The target was a bacterial ABC transporter domain-containing protein.

Target sequence: MDQPNPSVSGVARVVQPNRQRLQVEGLWRRFGGNGAPWILQEIDLQLRERELVGLLGPSGCGKTSLLRLIIGFDRPSRGRVLLDGQEVSSPTLLRPPERRNIGMVFQDDALFPHLSVWDNACFGMRPGQDRSRASWLLELVGLAGLEKRYPHQLSGGQRQRLALARALAPAPSLVLLL

Starting minibinder sequence: MSESSRLLLEAGAALAERYREFRRRGDEEARELLLSLLGAILVAIGVEPDEIRPDDDEERIGEIVDRRLDEAARRA

Predicted starting complex, target first:
């Protein structure tokens, strides 16, 4: 089953190596109503293609809140988030997380215990997406041959590698390690 | 060292082995992705990524990755 590929060309692959993937512009967030303290105040962040950024700061400084706004679990109070140049979050707009093409890796792996290695790896892939990518990712992370096993049959390190493969399988524009 | 950091280090060590395998195969896409993942793991456990230049030879890149993972294990 083929996906439409309207932008494929050899020249297009070469032309844009350093485009922006994520823009966070003037982002503010508070929980509760008027008078609640601001958790995030005027946050600006940019992430380019192939760029790696760590979020650093003391516990409670709002890192998780920022990640939730980028993922689309929460709506910002002010400002906006753009992915690949398209606004996905603002006070009046919220693209749901499943439409943001963001991969996520959680500290506790968060695998579906009732799904096999294969079904976990493919979980976020669209109908019709080429499943050979999941096979390639499983081989890449050293899980080839384990496709029919379940998470409880894997070591902790194997579960983390499966979580990475799952996050990458949909070919996301951005990956967050939480 | 937290349990989360230990599991990430274990995943990183396994991915370093995969990196060497795909480097031997000459699979540039896999190699680049694995280096990115190893860098992300180092950041997640509090170690800033090293500057791995595109033209560094494969042995040097492997040594840098291994050293950083060892440093991360000692810091945790």

All structures and binding effects described here were computed, and experiments would be needed to confirm them.

The first step was G12A, and its predicted effect was, in a word, better. Neither glycine nor alanine at this helix 1 position made lasting contact with the target, so the contacts did not explain the gain. Alanine favors a helix more than glycine does and may have steadied the binder's fold. This variant became the reference, the design on which the next mutation was made and against which it was judged.

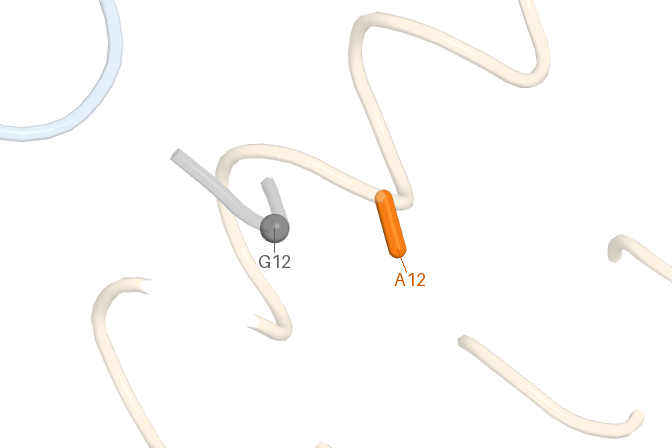
G12A is shown with no target residue near enough to draw; in the close-ups, the old side chain is gray, the new one orange and target residues blue. Dashes in these pictures mark polar contacts in a single prediction; only those that persist from model to model count as bonds in the text.

With R25Q in place, predicted binding fell sharply. Arg25 in helix 1 had formed a salt bridge with target Glu139, whereas the shorter, uncharged glutamine found no steady partner. Binder Arg18 also stopped packing against target Leu140. The loss suggested that the charge pair was an important anchor, and Arg25 stayed.

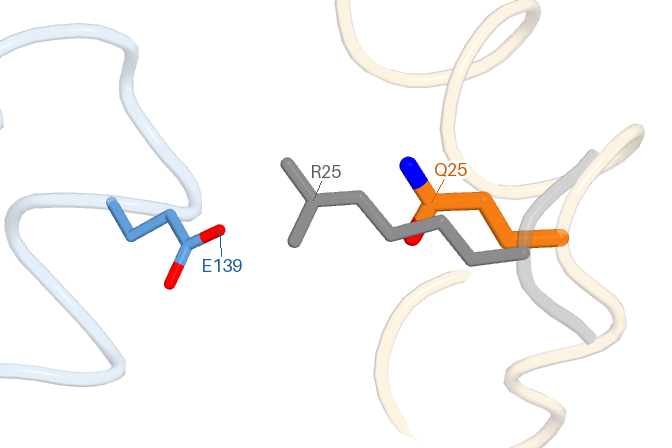
R25Q is shown with target Glu139.

Given I41V, the variant was expected to fall short of the reference in binding the target. Both side chains, in helix 2, only grazed target Leu164 and Leu177, so the contacts offered no clear cause. Valine is one carbon smaller and may have filled the local space less well. Ile41 was kept.

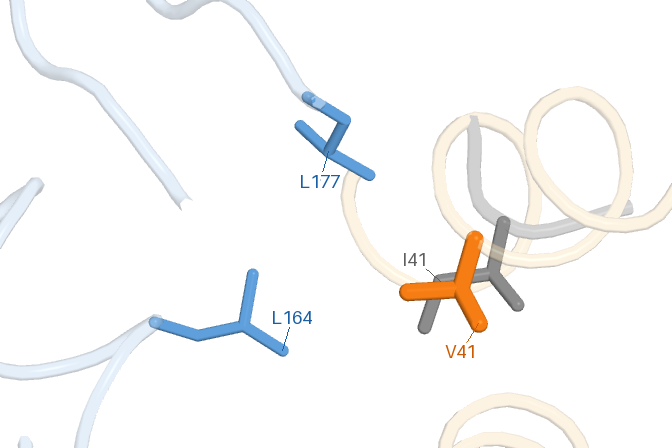
I41V is shown with target Leu164 and Leu177.

Introduced into the binder, L7H gave an improved predicted affinity. Histidine lay against target Gly156, as leucine had, but hydrogen bonds appeared elsewhere along helix 1: binder Ser4, Glu10 and Arg18 reached the backbone of target Gln107, Gly157 and Leu140, respectively. A polar residue here may have let the helix settle more favorably. L7H joined G12A in the reference.

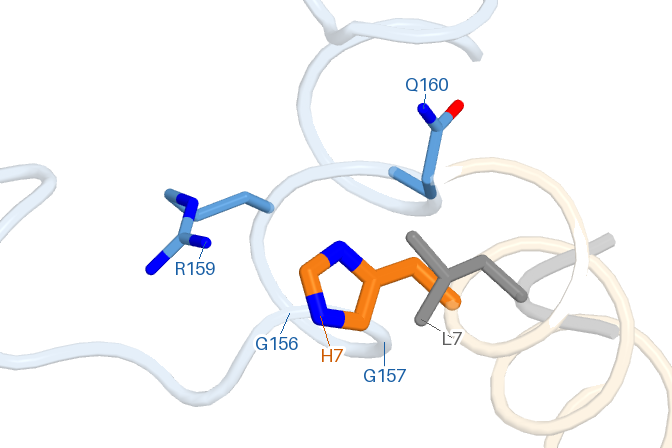
L7H is shown with target Gly156, Gly157, Arg159 and Gln160.

Once A11I was introduced, the design was predicted to be a much weaker binder. Ala11 in helix 1 had rested against target Arg161, while isoleucine met Gln160 instead. Binder His7 and Leu8 lost their packing with target Gly156 and Gln160, respectively, and binder Ser4 lost its hydrogen bond to the target backbone. New helix 2 contacts with target Trp136 and Leu164 did not compensate. The bulkier side chain probably pried the start of helix 1 out of position, and the mutation was dropped.

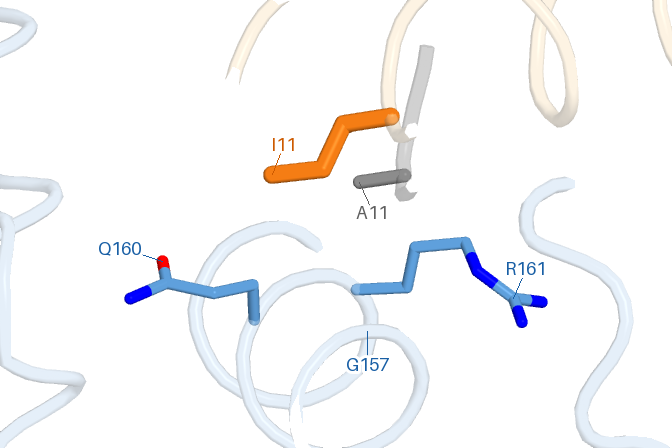
A11I is shown with target Gly157, Gln160 and Arg161.

The sequence containing L8I was computed to bind about as tightly as the reference. In helix 1, isoleucine touched target Gln107 and Gln160 just as leucine had. The salt bridge between binder Glu32 and target Arg50 disappeared without evident cost. The reference kept Leu8.

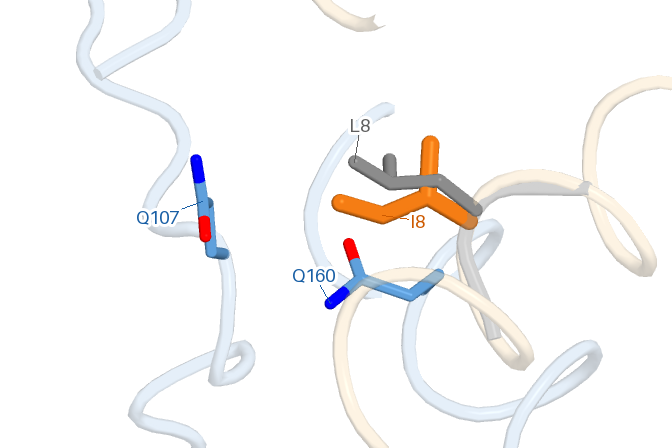
L8I is shown with target Gln107 and Gln160.

Summed up in a word, the prediction for L15M was worse. Leu15 in helix 1 had nestled against target Val141 and Arg161. Methionine kept the Arg161 contact but traded Val141 for target Leu164, against which binder Ile41 now also packed. Branched leucine seemed to fit beside Val141 better than the more flexible methionine, and it was retained.

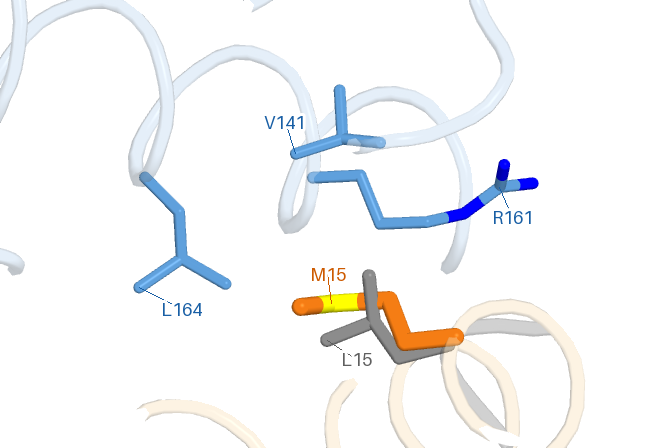
L15M is shown with target Val141, Arg161 and Leu164.

With R18Q in place, modelled binding stayed roughly level. Like arginine, glutamine reached from helix 1 to hydrogen-bond with the backbone of target Glu139 and Leu140 and to lie along Val141 and Gly142. This site apparently called for a hydrogen-bond donor more than for a positive charge. Arg18 remained in the reference.

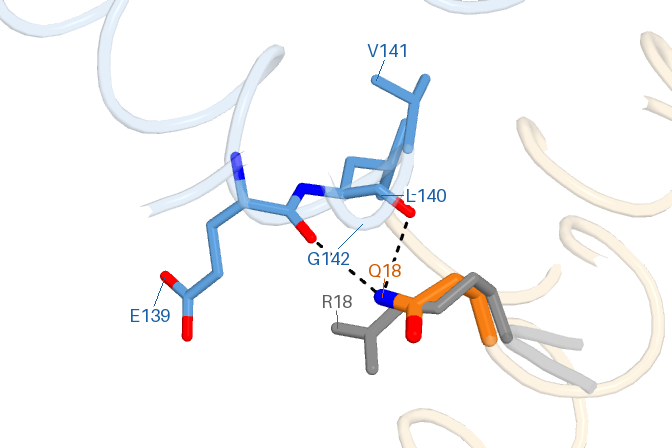
R18Q is shown with target Glu139, Leu140, Val141 and Gly142.

Given L8Q, the variant was expected to roughly equal the reference in binding. Glutamine preserved leucine's packing against target Gln107 and Gln160, suggesting that this polar patch did not require a hydrophobic partner. Binder Ser5 gained a hydrogen bond to target Gln107 while binder Ser4 lost its bond to that residue's backbone, perhaps an even trade. The mutation was not carried forward.

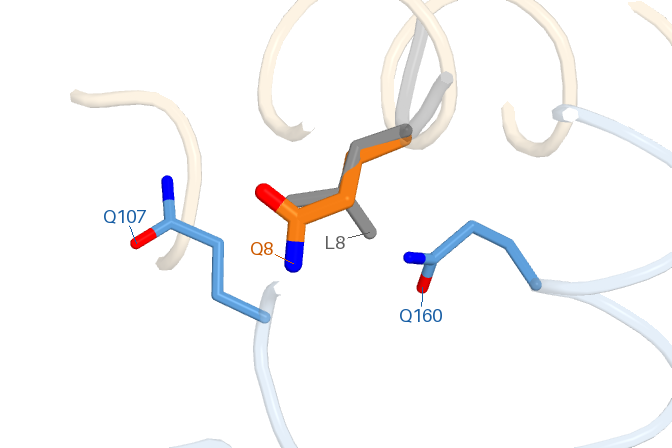
L8Q is shown with target Gln107 and Gln160.

Introduced into the binder, H7N left the computed affinity essentially conserved. Asparagine sat against target Gly156 as histidine had, with no changes elsewhere. The histidine ring thus appeared dispensable, consistent with a preference for polar side chains at this spot on helix 1. His7 stayed.

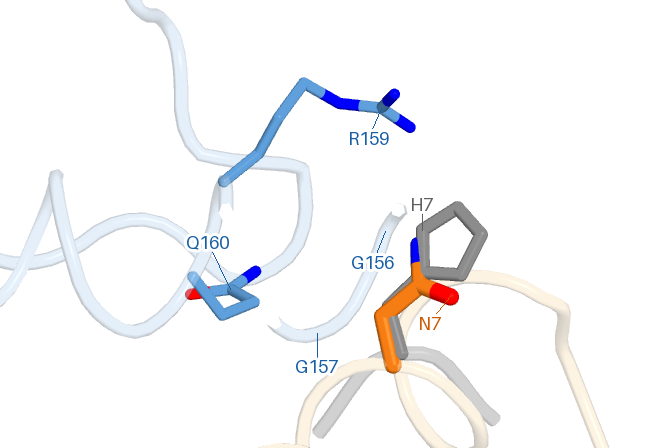
H7N is shown with target Gly156, Gly157, Arg159 and Gln160.

Once A11L was introduced, the design became a weaker binder in the prediction. Leucine kept alanine's contact with target Arg161 and added Gln160, but binder His7 and Leu8 again came away from target Gly156 and Gln160. Binder Ser4 still bonded to target Gln107, though no longer to its backbone, and binder Leu15 and Ala30 picked up target Leu164 and Trp136, respectively. Both larger side chains had now disturbed the same neighbors, pointing to a shortage of room at position 11. Alanine was kept.

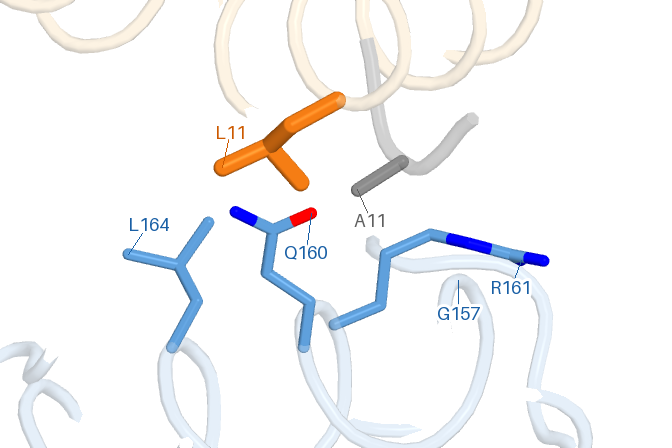
A11L is shown with target Gly157, Gln160, Arg161 and Leu164.

The sequence containing G62P was predicted to bind the target more tightly. Position 62, in helix 3, had no persistent target contact before or after, although binder Ala11 gained packing against target Gly157. Proline restricts the backbone and often disrupts helices, but here it may have favored a shape that seated helix 1 better. Any such effect would have been indirect. G62P was added to the reference.

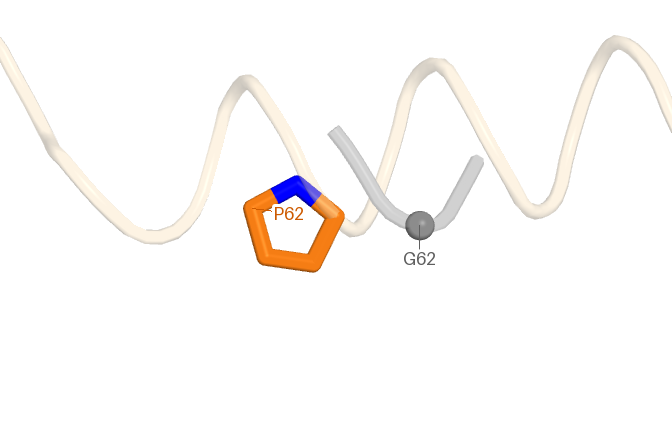
G62P is shown with no target residue near enough to draw.

In a word, the computed effect of R31W was neutral. Neither arginine nor tryptophan at this helix 2 position engaged the target consistently, so the large aromatic ring presumably had little to contribute. The reference kept Arg31.

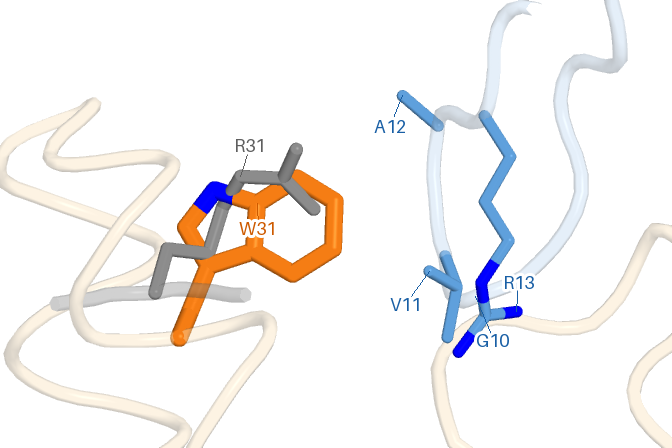
R31W is shown with target Gly10, Val11, Ala12 and Arg13.

With E32Y in place, predicted binding held about level. Glu32 in helix 2 had paired with target Arg50, and tyrosine gave up that salt bridge without forming a stable replacement. As with L8I, losing this pair seemed to matter little, in contrast to losing the bridge at binder Arg25. The mutation was not adopted.

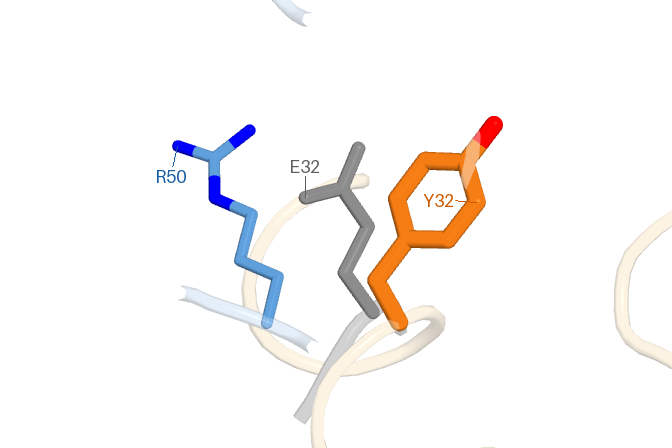
E32Y is shown with target Arg50.

Given S4Y, the variant was expected to bind about as well as the reference. Near the start of helix 1, serine had touched target Gln107, and tyrosine reached both Gln107 and Gln160. Binder Leu8 lost its own contact with Gln107, however, so the ring may simply have redistributed the packing. Ser4 stayed.

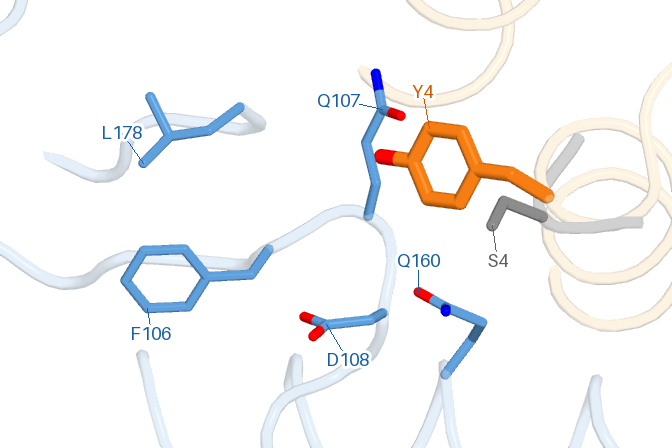
S4Y is shown with target Phe106, Gln107, Asp108, Gln160 and Leu178.

The best design overall carried G12A, L7H and G62P. It was predicted to bind far better than the starting design, and its interface was modelled with confidence.

Final sequence: MSESSRHLLEAAAALAERYREFRRRGDEEARELLLSLLGAILVAIGVEPDEIRPDDDEERIPEIVDRRLDEAARRA

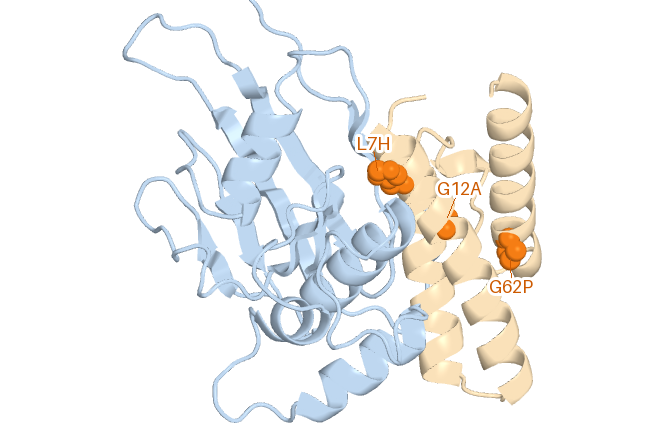
The final complex is shown with the target in pale blue, the binder in pale orange and the side chains changed by G12A, L7H and G62P as orange spheres.

Taken together, the predictions favored a binder whose helix 1 fitted closely against the target around Glu139 to Gly142 and Gly156 to Arg161. On that helix, they favored arginine at position 25 to pair with target Glu139, a small alanine at 11, and leucine at 15 against target Val141. Position 18 did equally well with arginine or glutamine donating hydrogen bonds to the target backbone, and position 7 with polar histidine or asparagine. In helix 2, Leu33, Leu34, Leu37 and Ala40 covered the hydrophobic target residues Trp136, Leu140, Leu168 and Leu177, although no alternatives were tried there. Outside the direct contacts, alanine at 12 and proline at 62 were preferred to glycine, possibly because they stiffened the binder.

Binder positions 4, 8, 31 and 32 tolerated the mutations tried without benefiting from them. The predictions argued most clearly against adding bulk at position 11 or giving up the salt bridge at 25, and also against methionine at 15 and the smaller valine at 41.